The target was an antibiotic biosynthesis monooxygenase from Oceanidesulfovibrio marinus, and the binder was a nanobody.

Target sequence: MIVWHSLWQRRLVRAAHSHAKEHATRRPLMSNEPVIVLAMLKFKGPIPQSVLDYLPEVVAKTRAEEGCNSYVPHVPMDGEANQIYLHESWRSKEDLDIHLKTPHLQKLVEVAGPHLAADLDVTLWKSAL

Starting nanobody: QVQLVESGGGSVQAGGSLRLSCAASGNISSIGGYGWFRQGPGKEREGVASINRRSGLTYYTDSVKGRFTISQDNAKNTIYLQMNSLKPEDTAMYFCAGTDRKYLIGVHPDSYDYWGRGTQVTVSS

A model of the two together, with the target as the first chain:
Amino acid sequence: MIVWHSLWQRRLVRAAHSHAKEHATRRPLMSNEPVIVLAMLKFKGPIPQSVLDYLPEVVAKTRAEEGCNSYVPHVPMDGEANQIYLHESWRSKEDLDIHLKTPHLQKLVEVAGPHLAADLDVTLWKSAL
Amino acid sequence: QVQLVESGGGSVQAGGSLRLSCAASGNISSIGGYGWFRQGPGKEREGVASINRRSGLTYYTDSVKGRFTISQDNAKNTIYLQMNSLKPEDTAMYFCAGTDRKYLIGVHPDSYDYWGRGTQVTVSS
């Protein structure tokens, strides 16, 4: 309440600003808490070269999306690399949904999908704290 | 309850086309994605294609990629499989399936929760 009054009292800042103020008061007070994605790509064998060759492009294009806070593929520290662990952060669920419609993600699915040992169940997480 | 009802099966000569439909009804708000599966004579059920309900992200098995197209009409709660350049090895009972998982990529049968009764597709030489 106090935060809202302070914001609106500064603004508006009159009829047009009152309209902007009305739009601003429709903004949720809720946190813009990021949406975390944890995804494990488990391959039938060693990571295919076709996946490794494409990874820089899909990473670069994904990181360029407005809603992408981070997008980091990982491989195991030890042993043969038969899996990629994706740790991602998105500004919102809506921005993740936009990402899922992109050609660069569709291409990753096409390149990696036939080589996966199991279906990829992508799940959404938030901080427990 | 979720119900999935397939239609559009039939017989066609090799090189021909068919379009399968799957009508989804009931408590479908929980569904995150749909898949098409098939089972040929004496074979295990195998995945064909999947589509994510929200994003439209698709996945195809190698045997059908470039020939088959999965699509959805969310206003009609209907999922389609356009099958072009059909081969005798495409002969199978085709099943529509749904999953409660919101962001599933793939077509392993164990990942799917709801199943239709199937529609027969027969491709003759």

The site combined a helical surface, including target Asp97, Leu100 and Val109, with a loop running from Leu116 to Val122 and the strand at Leu124. Both chains are numbered sequentially, without an antibody scheme. Nothing was assayed: all structures and effects on binding are model predictions. Each step mutated the parent, meaning the best design up to then.

## Step 1: position 103

The first mutation was p.Tyr103Ile, in CDR3. The tyrosine had hydrogen-bonded to target Asp97 and lain against Leu100, Val122 and Leu124. The variant was more likely to bind, by the model, and became the parent. Isoleucine kept Leu100, Val122 and the backbone hydrogen bond to Val122, while binder Arg54 settled against Asp97. A compact aliphatic side chain apparently suited this hydrophobic patch.

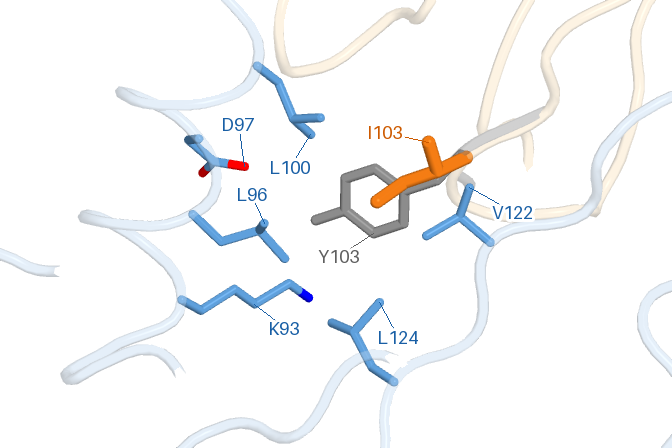
p.Tyr103Ile near target Asp97, Leu100, Val122 and Leu124, with the old side chain gray, the new orange and the target blue. Dashes in these pictures mark polar contacts in a single prediction; the text goes by what most predictions agree on, which may be fewer bonds.

## Step 2: position 55

In CDR2, p.Ser55Asn replaced a serine resting on target Leu100. It was predicted to strengthen binding and was kept. The longer amide hydrogen-bonded to Asp97, and its backbone to Lys101, which probably explains the gain. Binder Leu57 traded Gln106 and Val109 for Leu100, and Ile103 reached Leu124.

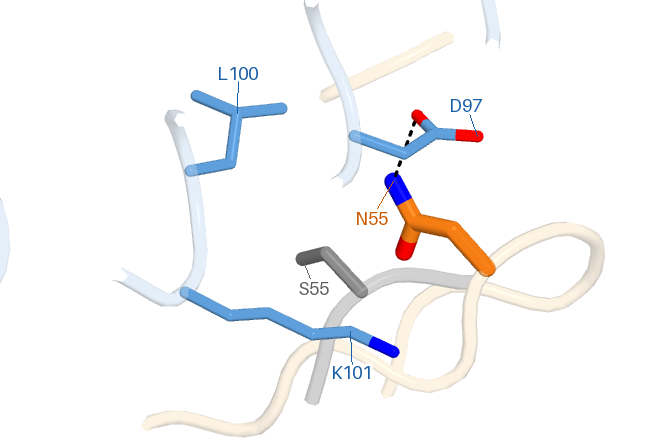
p.Ser55Asn with target Asp97, Leu100 and Lys101.

## Step 3: position 108

Next came p.His108Arg, at a CDR3 residue whose backbone hydrogen-bonded to target Asp119. It was predicted to be very harmful and was dropped. The model could not place the nanobody reliably, leaving no contacts to explain why.

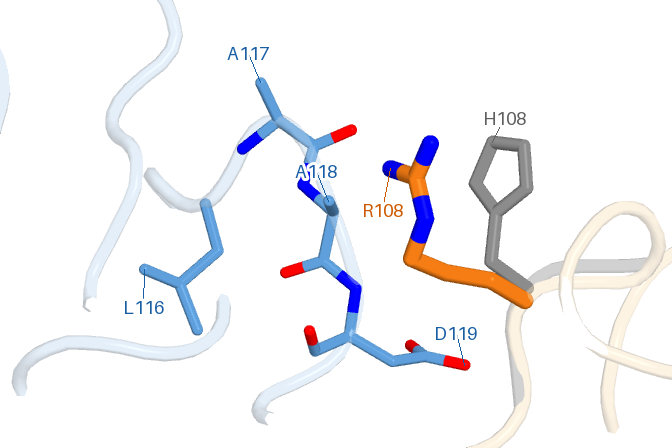
p.His108Arg overlaid on the parent's pose, by target Leu116 to Asp119.

## Step 4: positions 56, 100 and 108

In p.Gly56Asp/p.Asp100Thr/p.His108Arg, the glycine had grazed target Lys101, the aspartate had no stable contact, and the histidine had its backbone bond to Asp119. The set was predicted to be helpful, and all three were carried forward.

Arg108 kept that bond, added one to the Ala117 backbone, and lay along Ala118 and Asp119. Binder Asp56 and Thr100 made no lasting contact, and Arg101 lost its salt bridge to target Asp121. Since Arg108 alone had fared badly, one or both companions evidently mattered, perhaps through loop conformation.

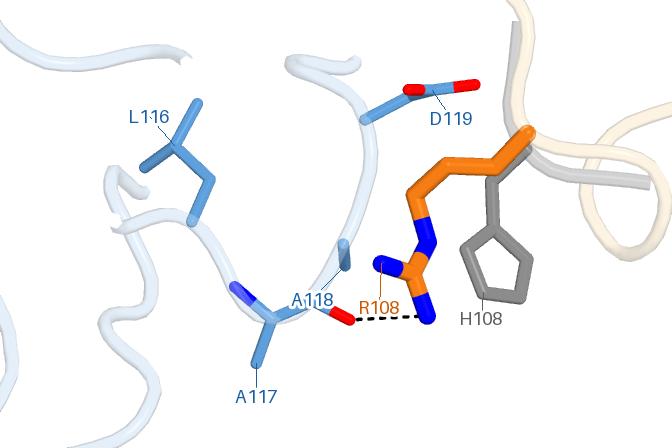
p.His108Arg beside target Leu116, Ala117, Ala118 and Asp119.

## Step 5: positions 54, 106 and 107

With p.Arg54Glu/p.Gly106Asn/p.Val107Tyr, an arginine salt-bridged to target Asp97 and close to Lys93 was replaced. Gly106 had skimmed Asp119, to which Val107 made a backbone bond. The variant was far less likely to bind, by the model, and was discarded. No dependable pose emerged. Charge repulsion at Asp97 or crowding in CDR3 could have been responsible.

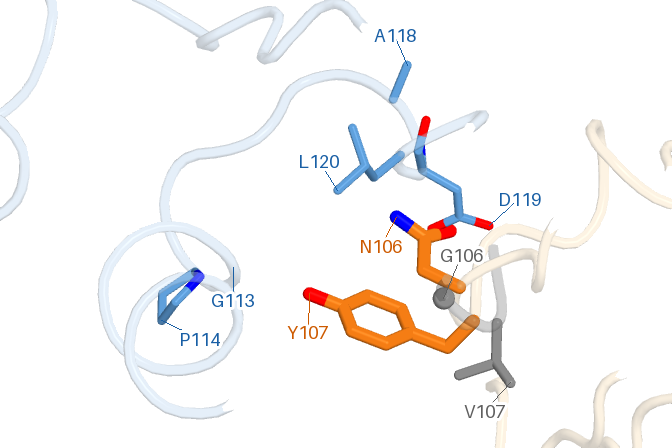
p.Gly106Asn/p.Val107Tyr overlaid on the parent's pose, near target Gly113, Pro114 and Ala118 to Leu120.

## Step 6: position 55

The mutation p.Asn55Leu exchanged the residue bonded to target Asp97 and Lys101 for a hydrophobe of similar size. It was predicted to weaken binding, so asparagine stayed. Leucine still touched Asp97 but made neither hydrogen bond, suggesting that polarity counted for more than bulk here.

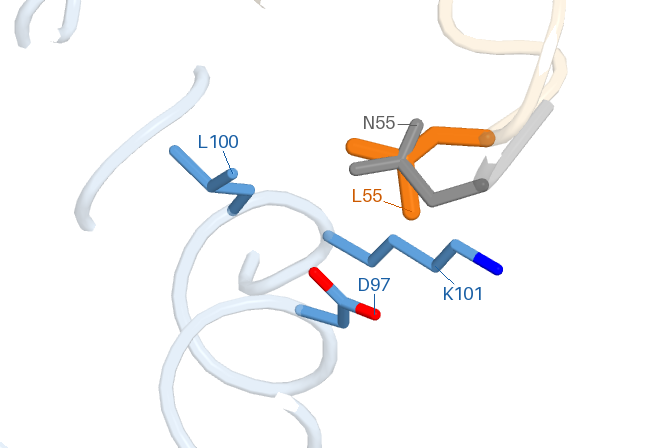
p.Asn55Leu with target Asp97, Leu100 and Lys101.

## Step 7: position 104

Binder Leu104 lay across target Asp119 and Asp121, and p.Leu104Val shortened it. This was predicted to be harmful and was not kept. Valine made no steady contact, the pose shifted, and the backbone bonds from Ile103 to Val122 and Ile105 to Leu120 disappeared. Leucine's shape probably helped hold CDR3 in register.

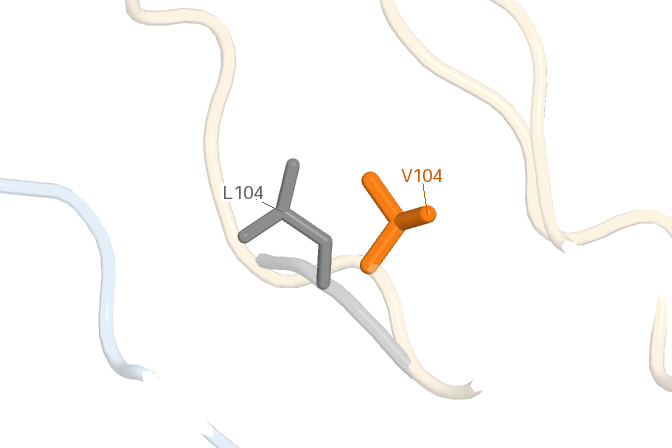
p.Leu104Val with the parent overlaid on the new pose and no target residue near enough to draw.

## Step 8: positions 55, 105 and 108

The set p.Asn55Tyr/p.Ile105Met/p.Arg108Tyr involved Asn55's bonds to target Asp97 and Lys101, Ile105's packing against Val109 and Leu120, and Arg108's hold on Ala117 to Asp119. Binding was predicted to weaken sharply, and the parent stood. The placement was uncertain, and no single mutation could be blamed.

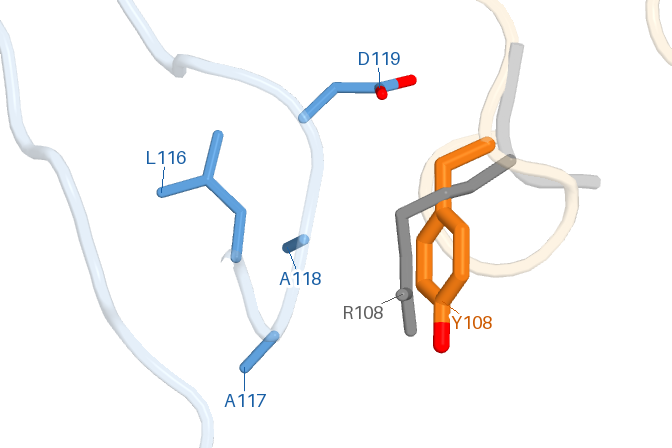
p.Arg108Tyr near target Leu116 to Asp119.

## Step 9: position 104

With p.Leu104Phe, a ring replaced the leucine lying on target Asp119 and Asp121. The variant was much less likely to bind, by the model, and was set aside without a credible pose. Taken with valine, this suggested a close fit that tolerated neither a shorter nor a bulkier residue.

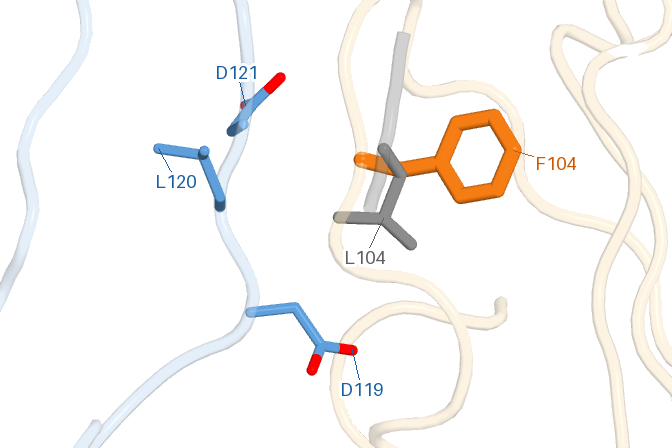
p.Leu104Phe overlaid on the parent's pose, by target Asp119, Leu120 and Asp121.

## Step 10: positions 103, 108 and 112

In p.Ile103Tyr/p.Arg108Met/p.Tyr112His, Ile103 had covered target Leu100, Val122 and Leu124, Arg108 had followed Ala117 to Asp119, and Tyr112 had brushed Asp119. The combination was predicted to weaken binding and was dropped. Tyr103 kept the isoleucine's contacts, Met108 reached Leu116 but lost the Ala117 bond, and His112 had no stable partner. The result agreed with step 1 without isolating the tyrosine.

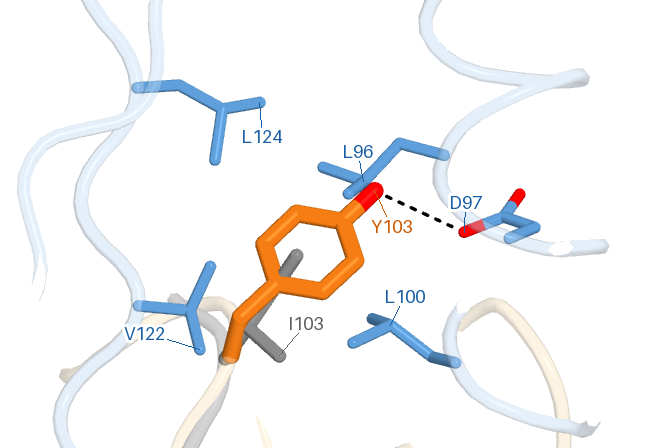
p.Ile103Tyr among target Leu96, Asp97, Leu100, Val122 and Leu124.

## Step 11: position 101

Binder Arg101 rested on target Asp121 when p.Arg101His was tried. The mutation was predicted to be severely harmful and was rejected. No trustworthy complex formed in the model. The salt bridge had already gone, so arginine's reach or general positive charge may have been what mattered.

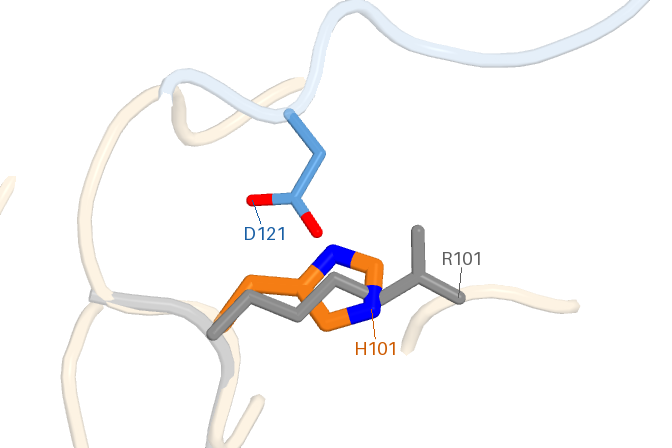
p.Arg101His overlaid on the parent's pose, beside target Asp121.

## Step 12: position 108

Here p.Arg108Met alone replaced the arginine along target Ala117 to Asp119. It was predicted to be harmless but no gain, so arginine stayed. Methionine kept the Asp119 backbone bond and traded the Ala117 bond for packing from Leu116 onward. Charge thus seemed dispensable here, and step 10's loss probably involved its other mutations.

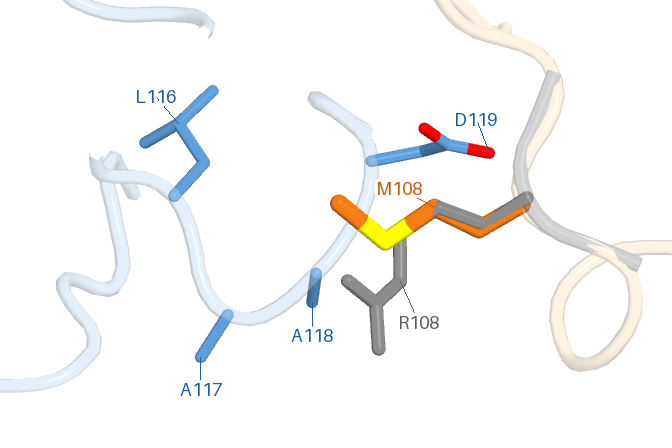
p.Arg108Met along target Leu116 to Asp119.

## Step 13: positions 59, 106 and 112

For p.Tyr59Lys/p.Gly106Ser/p.Tyr112Phe, the starting contacts were Tyr59 against target Val109, and Gly106 and Tyr112 lightly against Asp119. The set was predicted to weaken binding greatly and was discarded. Ser106 hydrogen-bonded to Asp119, but Lys59 only grazed Gln106, Phe112 held nothing, and Ile103 lost its backbone bond to Val122. New polar contacts apparently could not repay the lost packing and register.

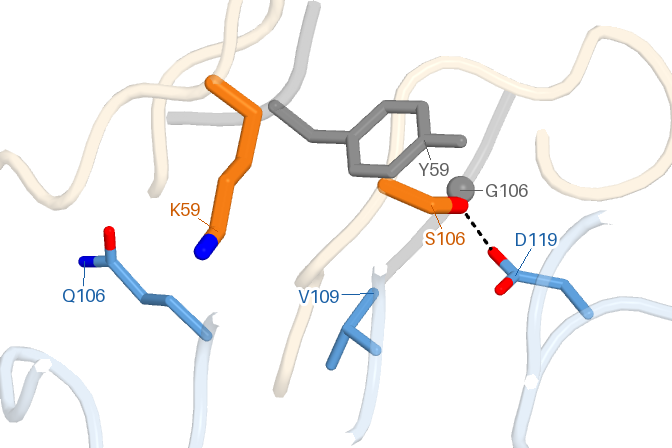
p.Tyr59Lys/p.Gly106Ser with target Gln106, Val109 and Asp119.

## Step 14: positions 54, 105 and 111

The mutations p.Arg54Tyr/p.Ile105Phe/p.Ser111Arg altered the salt bridge to target Asp97, the packing on Val109 and Leu120, and a hydrogen bond to Asp119, respectively. By the model, this variant was far less likely to bind, and the parent remained. Its pose was unresolved; lost charge pairing and added bulk were both plausible causes.

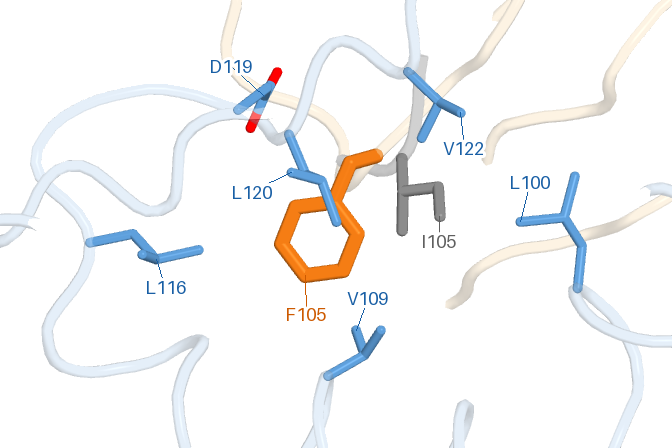
p.Ile105Phe overlaid on the parent's pose, near target Leu100, Val109, Leu120 and Val122.

## Step 15: position 101

With p.Arg101Tyr, a phenol replaced the arginine lying on target Asp121. It was predicted to be strongly harmful and was dropped, again without a reliable pose. As with histidine, a ring seemed a poor substitute for a long, flexible cation.

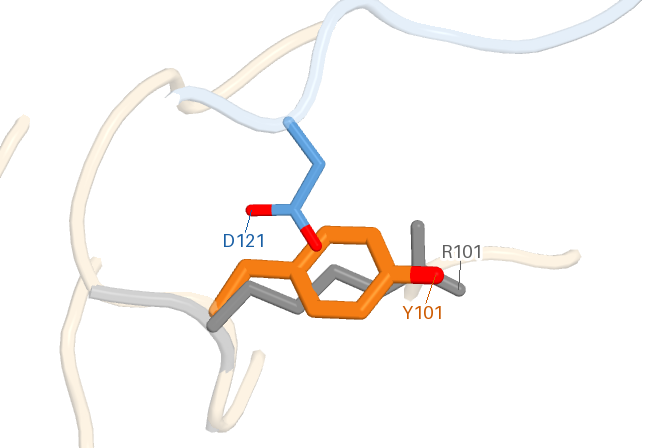
p.Arg101Tyr overlaid on the parent's pose, beside target Asp121.

## The design and its site

The best design came from step 4 and carried p.Ser55Asn/p.Gly56Asp/p.Asp100Thr/p.Tyr103Ile/p.His108Arg. By the model, it was far more likely to bind than the start, with a confidently placed interface.

Final nanobody: QVQLVESGGGSVQAGGSLRLSCAASGNISSIGGYGWFRQGPGKEREGVASINRRNDLTYYTDSVKGRFTISQDNAKNTIYLQMNSLKPEDTAMYFCAGTTRKILIGVRPDSYDYWGRGTQVTVSS

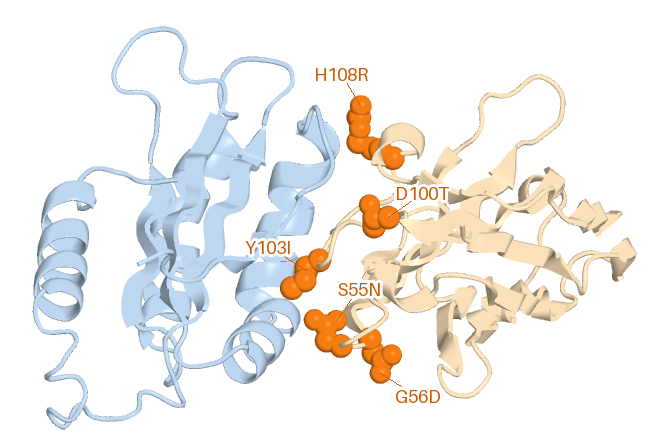
The final complex, with the target pale blue, the binder pale orange and the mutated side chains as orange spheres.

The predictions favored a CDR3 paired backbone to backbone with target Leu120 and Val122, using binder Ile103, Leu104 and Ile105. Position 103 suited an aliphatic residue over tyrosine, and 104 suited leucine. Around target Asp97 they favored polar partners, Asn55 and the retained Arg54, while Leu57 and Tyr59 covered Leu100 and Val109. Arginine was preferred at 101, against Asp121. Position 108 accepted a long arginine or methionine along the target loop, though arginine was favored only alongside Asp56 and Thr100, and Val107 and Ser111 also bonded to Asp119.

The predictions argued against rings at 101 or 104, a shorter residue at 104, a hydrophobe at 55, and changes that loosened the backbone pairing. Positions 54, 59, 105, 106, 107, 111 and 112 changed only in unfavorable combinations, so their individual needs remained uncertain.